Substitutions in a minibinder against a colicin D immunity protein domain

The target is a colicin D immunity protein domain-containing protein from Eubacteriales, and the sequence used here may represent a single domain of it.

Target sequence: MDELKQLFKELFILLEQNGDSSYSSQMKILERVLKIIDGDGDDLEKFSQVACEYKKLFLPKSGLSEFYVWKDELAERKKINDTLETIKKRLWEIFG

The site combines a helical face, running from Leu74 to Trp92 and joined by Tyr54, with loop residues that include Tyr23, Lys61, Ser65, Glu66, Tyr68 and Trp70. The binder is a helical miniprotein of 92 residues.

Starting binder sequence: QPLSSDELVEIAEEALDEFIENDRKGSPGAIFLANERSDDIFDLIPRMDDAALDVIEAKIKALLDQPQTRRAKYILFDLLDLIEERRKALRQ

Predicted starting complex, target first:
Amino acid sequence: MDELKQLFKELFILLEQNGDSSYSSQMKILERVLKIIDGDGDDLEKFSQVACEYKKLFLPKSGLSEFYVWKDELAERKKINDTLETIKKRLWEIFG
Amino acid sequence: QPLSSDELVEIAEEALDEFIENDRKGSPGAIFLANERSDDIFDLIPRMDDAALDVIEAKIKALLDQPQTRRAKYILFDLLDLIEERRKALRQ
Repeated sequence: MDELKQLFKELFILLEQNGDSSYSSQMKILERVLKIIDGDGDDLEKFSQVACEYKKLFLPKSGLSEFYVWKDELAERKKINDTLETIKKRLWEIFG
Repeated sequence: QPLSSDELVEIAEEALDEFIENDRKGSPGAIFLANERSDDIFDLIPRMDDAALDVIEAKIKALLDQPQTRRAKYILFDLLDLIEERRKALRQ
């Protein structure tokens, strides 16, 4: 659960800092995920609930699957989006 | 032996085709392969001369004239920006 909390927290921060109002549904899903992780309860039940929310976040060709951060400077843009792709890849390795 | 200009272009064109093919599949596994191919192209462009850059730019622009996902469009724009950075470096 500690790794999952870190991954979803980093994703929340990236979306909060770099997303716009079109991602409000994904922000709400991320808030739910973090509440599930921080809540009381069985780790297996939490994992199952988070897996369900993950699928809602990363529908093909929609949601966060196509999220890309635009910055004017290529070096900054590349760095941020590489971080994003690392998080997405790790989540896929866990839930995929 | 360093790769020739023609070899760099051939590798980059194949990587571009694989990038688009996998991006269009859209599964999470295919998307990660697409990202690896785009990274390969990012590594190749700084090694190209002006003639090679012209060929790769033309292919990227042709791809942008086709239907693409939002993510693919942004990555193709990133590659165009990198080409322009390489052109500036060659002028110095």

All structures and binding outcomes described here are computed, and none is measured. Each trial makes one substitution in the current lead, which is initially the starting design, and is compared with that lead.

Trial 1. F42H reduces predicted binding. The substitution exchanges a hydrophobic ring in binder helix 2 for a smaller, more polar one. Neither this variant nor the starting design can be placed reliably on the target, so no specific contact accounts for the loss. Phe42 is retained.

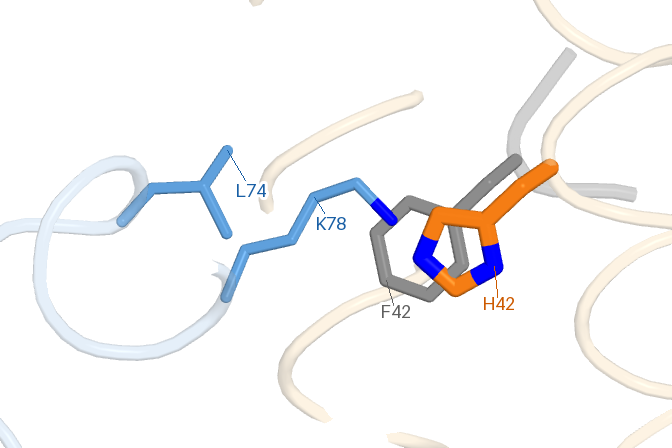
F42H near target Leu74 and Lys78, with the old side chain in gray, the new one in orange and target residues in blue. Throughout, dashed lines are the polar contacts of just the one model drawn; the text counts only contacts that most of the models share.

Trial 2. With L82D, the modelled interaction gets weaker. The binding geometry is uncertain both before and after this change in binder helix 4. Aspartate is costlier to bury than leucine and less favorable in a helix, and either property could contribute. The binder keeps Leu82.

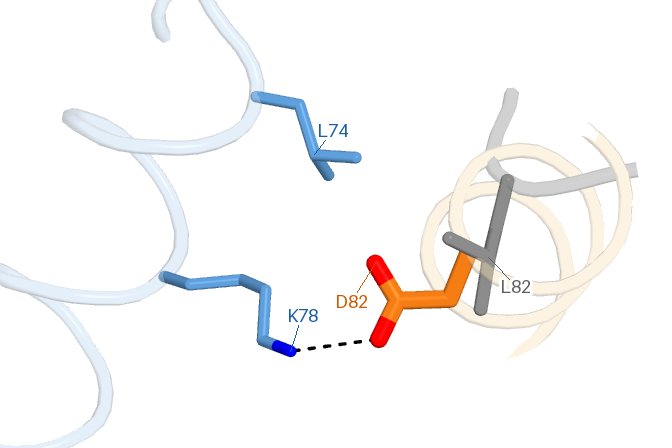
L82D with target Leu74 and Lys78.

Trial 3. R71Y leaves predicted binding essentially unchanged. The new tyrosine in binder helix 4 rests against target Tyr68, whereas the arginine has no dependable placement for comparison. This aromatic contact brings no net predicted gain, and the substitution is not adopted.

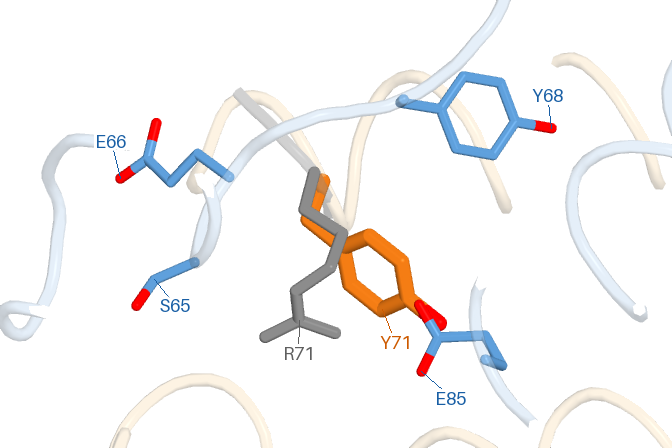
R71Y with target Ser65, Glu66, Tyr68 and Glu85.

Trial 4. L33V makes little difference to computed binding. It shortens a hydrophobic side chain in binder helix 2, and the complex is poorly defined with either residue. The starting design remains the current lead.

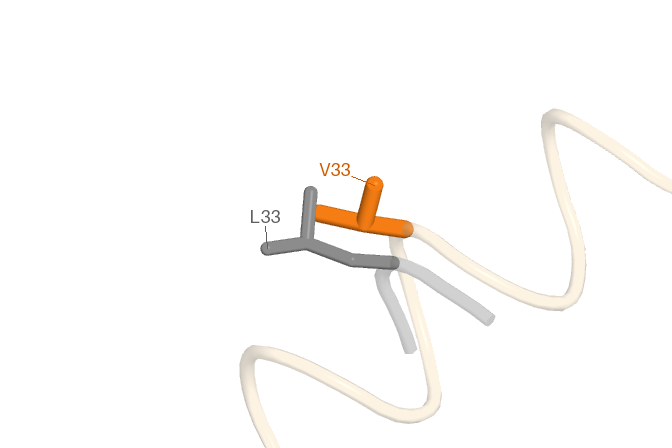
L33V, with no target residue close enough to be drawn.

Trial 5. E36M gives a predicted loss. Methionine removes a negative charge from binder helix 2, which might matter at a site containing several lysines. With neither design docking convincingly, that explanation is tentative. Glu36 stays.

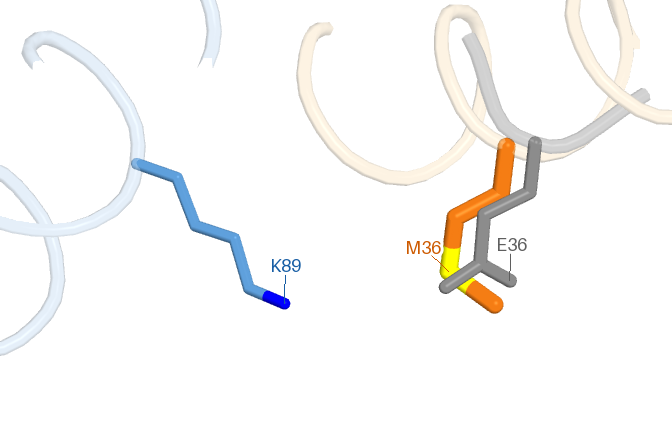
E36M with target Lys89.

Trial 6. R24F is predicted to bind more tightly. The binder now takes a defined position, with the backbone of Phe24, in helix 1, hydrogen bonding to target Lys61. Because that bond does not use the ring, the benefit may come from removing a positive charge near the lysine. The variant becomes the current lead.

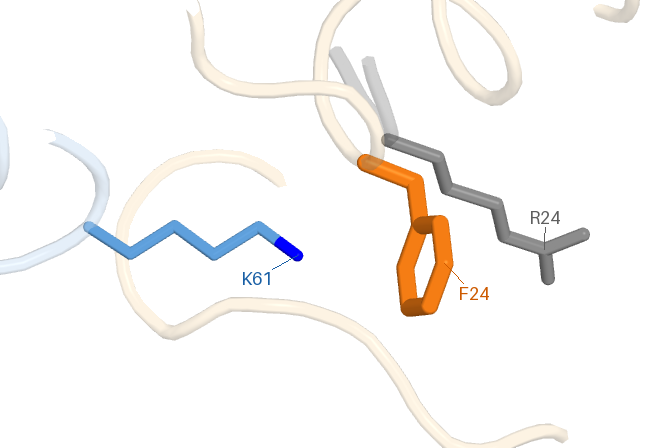
R24F with target Lys61.

Trial 7. Computed binding goes down with L82F. In the current lead, binder Leu82 lies against target Leu74, whereas the phenylalanine variant has no reliable placement. Aspartate also fares poorly here, suggesting that the position suits a hydrophobic side chain of moderate size. Leu82 is kept.

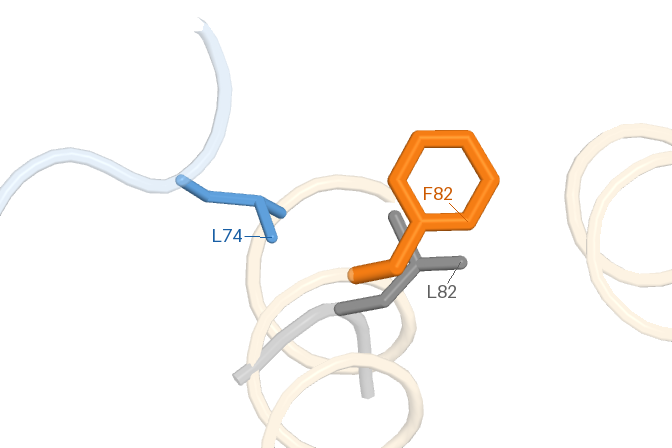
L82F with target Leu74.

Trial 8. G29W weakens the modelled interaction. Gly29, in binder helix 2, only grazes target Trp92, and with tryptophan in its place the docking becomes uncertain. There may be too little room for a second indole ring at this edge of the site. The substitution is discarded.

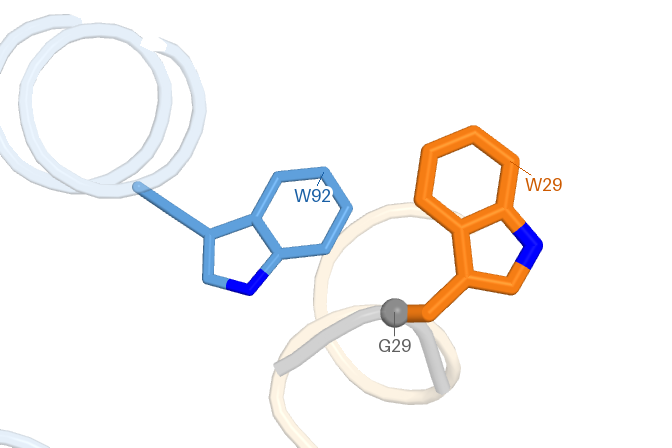
G29W with target Trp92.

Trial 9. D78Q produces a large predicted loss. Asp78, in binder helix 4, hydrogen bonds to target Tyr68, sits against Leu74 and forms a salt bridge with Arg77. Glutamine is longer and neutral, and the variant no longer adopts a well-defined binding position. The short carboxylate probably anchors the helix by engaging the tyrosine and arginine together, so Asp78 is retained.

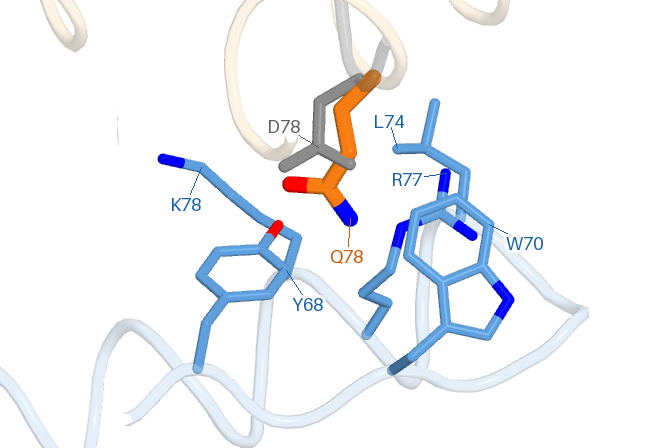
D78Q, with the variant laid onto the earlier design's pose, showing target Tyr68, Trp70, Leu74, Arg77 and Lys78.

Trial 10. Predicted binding is about the same with F24G. The backbone hydrogen bond from binder position 24 to target Lys61 gives way to a glancing contact. Neither that bond nor the ring appears essential, which supports the inference that removing arginine is what helps in trial 6. The current lead keeps Phe24.

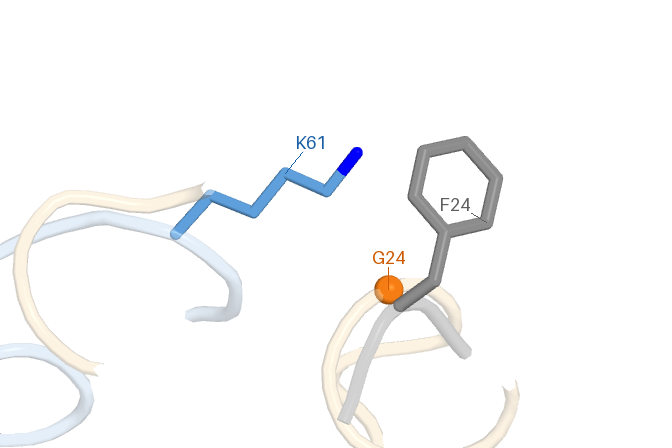
F24G with target Lys61.

Trial 11. G29T has no appreciable effect on computed binding. Like glycine, threonine makes only marginal contact with target Trp92. Binder position 29 thus seems to accept a small side chain without profiting from it, and Gly29 stays.

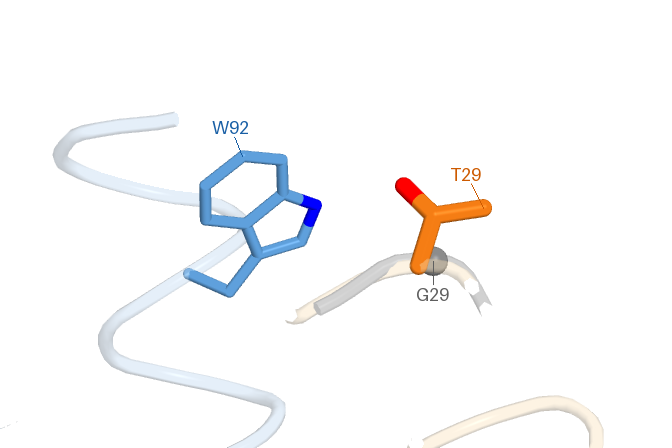
G29T with target Trp92.

Trial 12. F24W yields neither a predicted gain nor a loss. Binder Trp24 preserves the backbone hydrogen bond to target Lys61, and its larger ring adds no contact. Glycine, phenylalanine and tryptophan perform alike despite their different sizes, and all lack the positive charge of arginine. Phe24 remains.

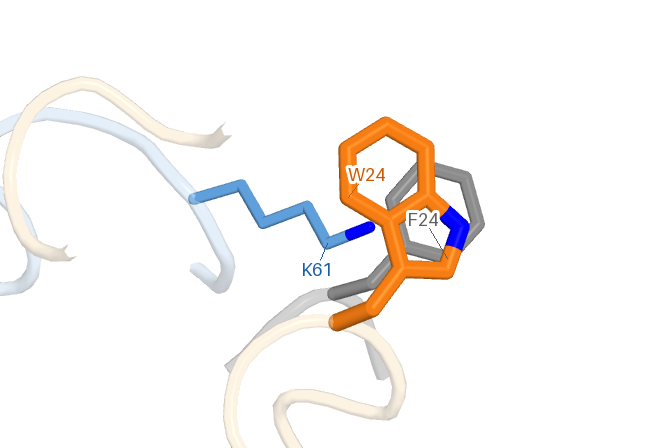
F24W with target Lys61.

Trial 13. N35Y improves predicted binding. Asn35, in binder helix 2, hydrogen bonds to target Glu85, while the tyrosine hydrogen bonds to Asp82 and lies against both Asp82 and Glu85. Elsewhere, binder Glu36 gains a salt bridge with target Lys89, and binder Ile75 meets target Tyr68. Tyrosine plausibly suits this acidic patch because it covers more surface while still offering a hydrogen bond donor. The variant becomes the current lead.

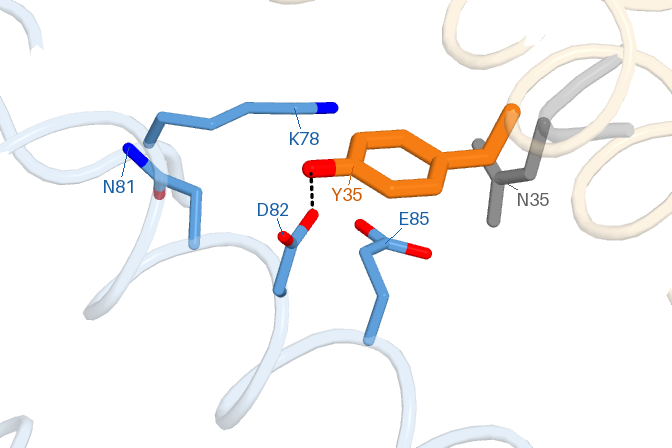
N35Y with target Lys78, Asn81, Asp82 and Glu85.

Trial 14. The modelled interaction holds steady with I75L. Leucine at this position in binder helix 4 contacts target Tyr68, as isoleucine does. The ring appears to accept either arrangement of an equally large aliphatic side chain. Ile75 is retained.

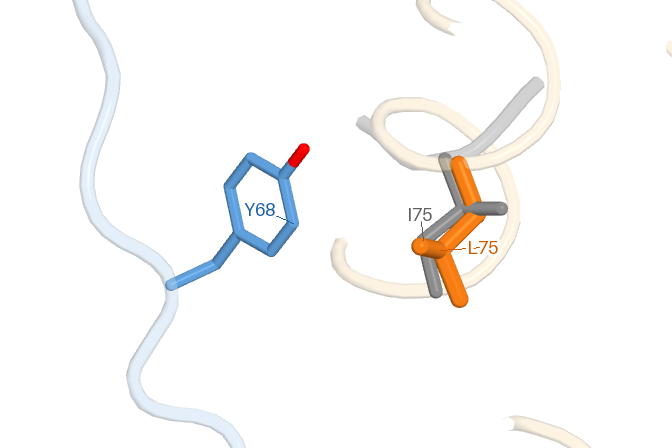
I75L with target Tyr68.

Trial 15. I75T is predicted to bind more weakly. The smaller, more polar threonine fails to maintain contact with target Tyr68 or any other target residue. Together with the leucine result, this suggests that binder position 75 needs enough nonpolar bulk to reach the ring. The current lead stands.

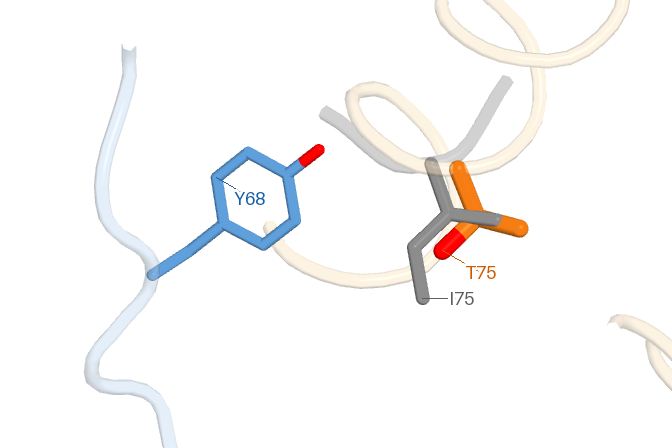
I75T with target Tyr68.

Trial 16. Computed binding goes down sharply with D39F. Asp39, in binder helix 2, forms a salt bridge with target Lys78, although it also lies near the negative charge of target Asp82. The phenylalanine variant cannot be positioned with confidence. Losing the salt bridge and inserting a bulky ring among charged residues probably outweigh any relief of repulsion. Asp39 stays.

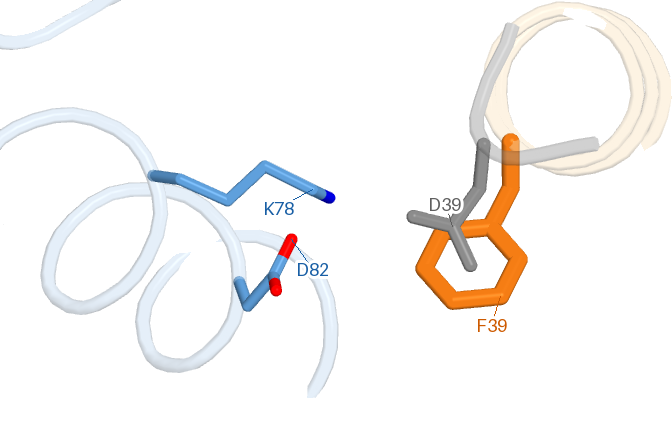
D39F with target Lys78 and Asp82.

Trial 17. R70W leads to reduced predicted binding. Arg70, in binder helix 4, hydrogen bonds to target Tyr23 and to the backbone of target Glu66, whereas tryptophan makes no persistent contact. A long, flexible side chain with several donors seems better suited to these loops than a rigid ring. Arg70 is kept.

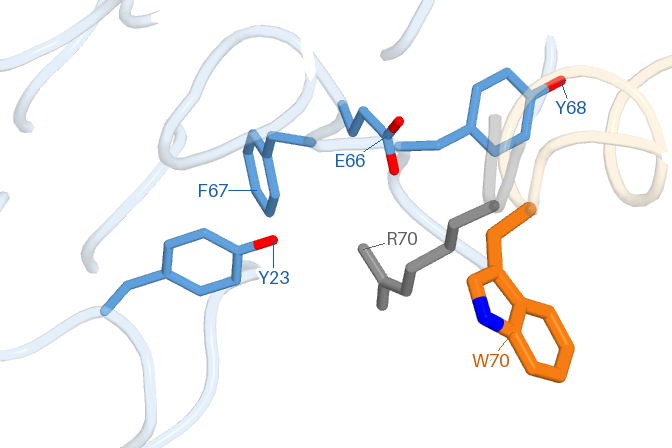
R70W with target Tyr23, Glu66, Phe67 and Tyr68.

Trial 18. With D23Q, the modelled interaction gets stronger. Asp23, in binder helix 1, has no consistent partner on the target, but glutamine hydrogen bonds to target Glu66. Binder Arg70 and Arg71 also gain backbone hydrogen bonds to that residue. The neutral amide reaches farther and can donate to a glutamate that aspartate would tend to repel, which likely explains the result. This variant is the new current lead.

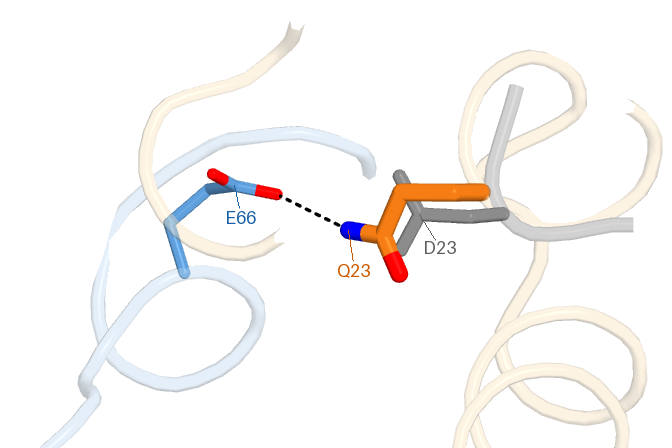
D23Q with target Glu66.

Trial 19. F32I gives a predicted gain. Phe32, in binder helix 2, contacts target Lys88, Lys89 and Trp92, and isoleucine keeps only the latter two. Meanwhile, binder Ile31 comes to rest on target Ser65, and binder Tyr35 on target Asn81. The smaller hydrophobic side chain may let the helix settle more closely along the site. The substitution is carried forward.

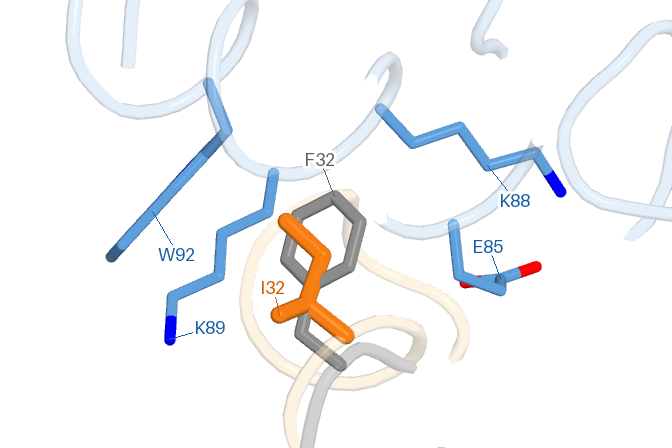
F32I with target Glu85, Lys88, Lys89 and Trp92.

The best design overall is the product of trial 19 and carries D23Q/R24F/F32I/N35Y. Its predicted binding is far stronger than that of the starting design, and its interface is modelled with confidence.

Final binder sequence: QPLSSDELVEIAEEALDEFIENQFKGSPGAIILAYERSDDIFDLIPRMDDAALDVIEAKIKALLDQPQTRRAKYILFDLLDLIEERRKALRQ

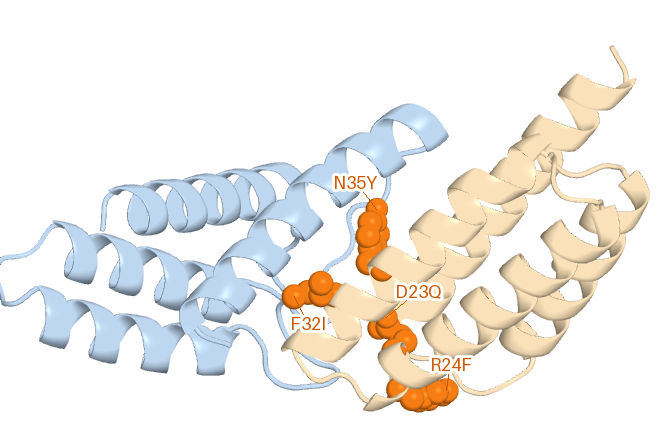
The whole final complex, with the target in pale blue, the binder in pale orange and the side chains that differ from the start as orange spheres.

Against this target, the predictions favor two acidic anchors flanked by closely fitted hydrophobic contacts. In binder helix 4, the anchor is Asp78, which engages target Tyr68 and Arg77. Position 75 favors isoleucine or leucine against target Tyr68, and position 82 favors leucine against target Leu74. Binder Tyr74 and Phe77 cover target Trp70, and binder Asp81 adds a salt bridge to Arg77, although these three positions are untested.

In binder helix 2, the anchor is Asp39, paired with target Lys78. The models also favor tyrosine at 35, which in the final complex hydrogen bonds to target Lys78 and Asp82, and isoleucine at 32 against target Lys89 and Trp92. Binder Glu36 pairs with target Lys89 and binder Phe42 lies against target Leu74 and Lys78, which may explain the predicted losses on replacing them.

At the target loops, the predictions favor a neutral hydrogen bond donor at binder position 23 and arginine at 70, both contacting Glu66. Binder position 24, beside target Lys61, accepts uncharged residues of very different sizes.

The substitutions most strongly disfavored in the predictions are those that remove either anchoring aspartate. The models also argue against arginine at binder position 24, threonine at 75, aspartate at 82, and large rings at 29, 70 or 82.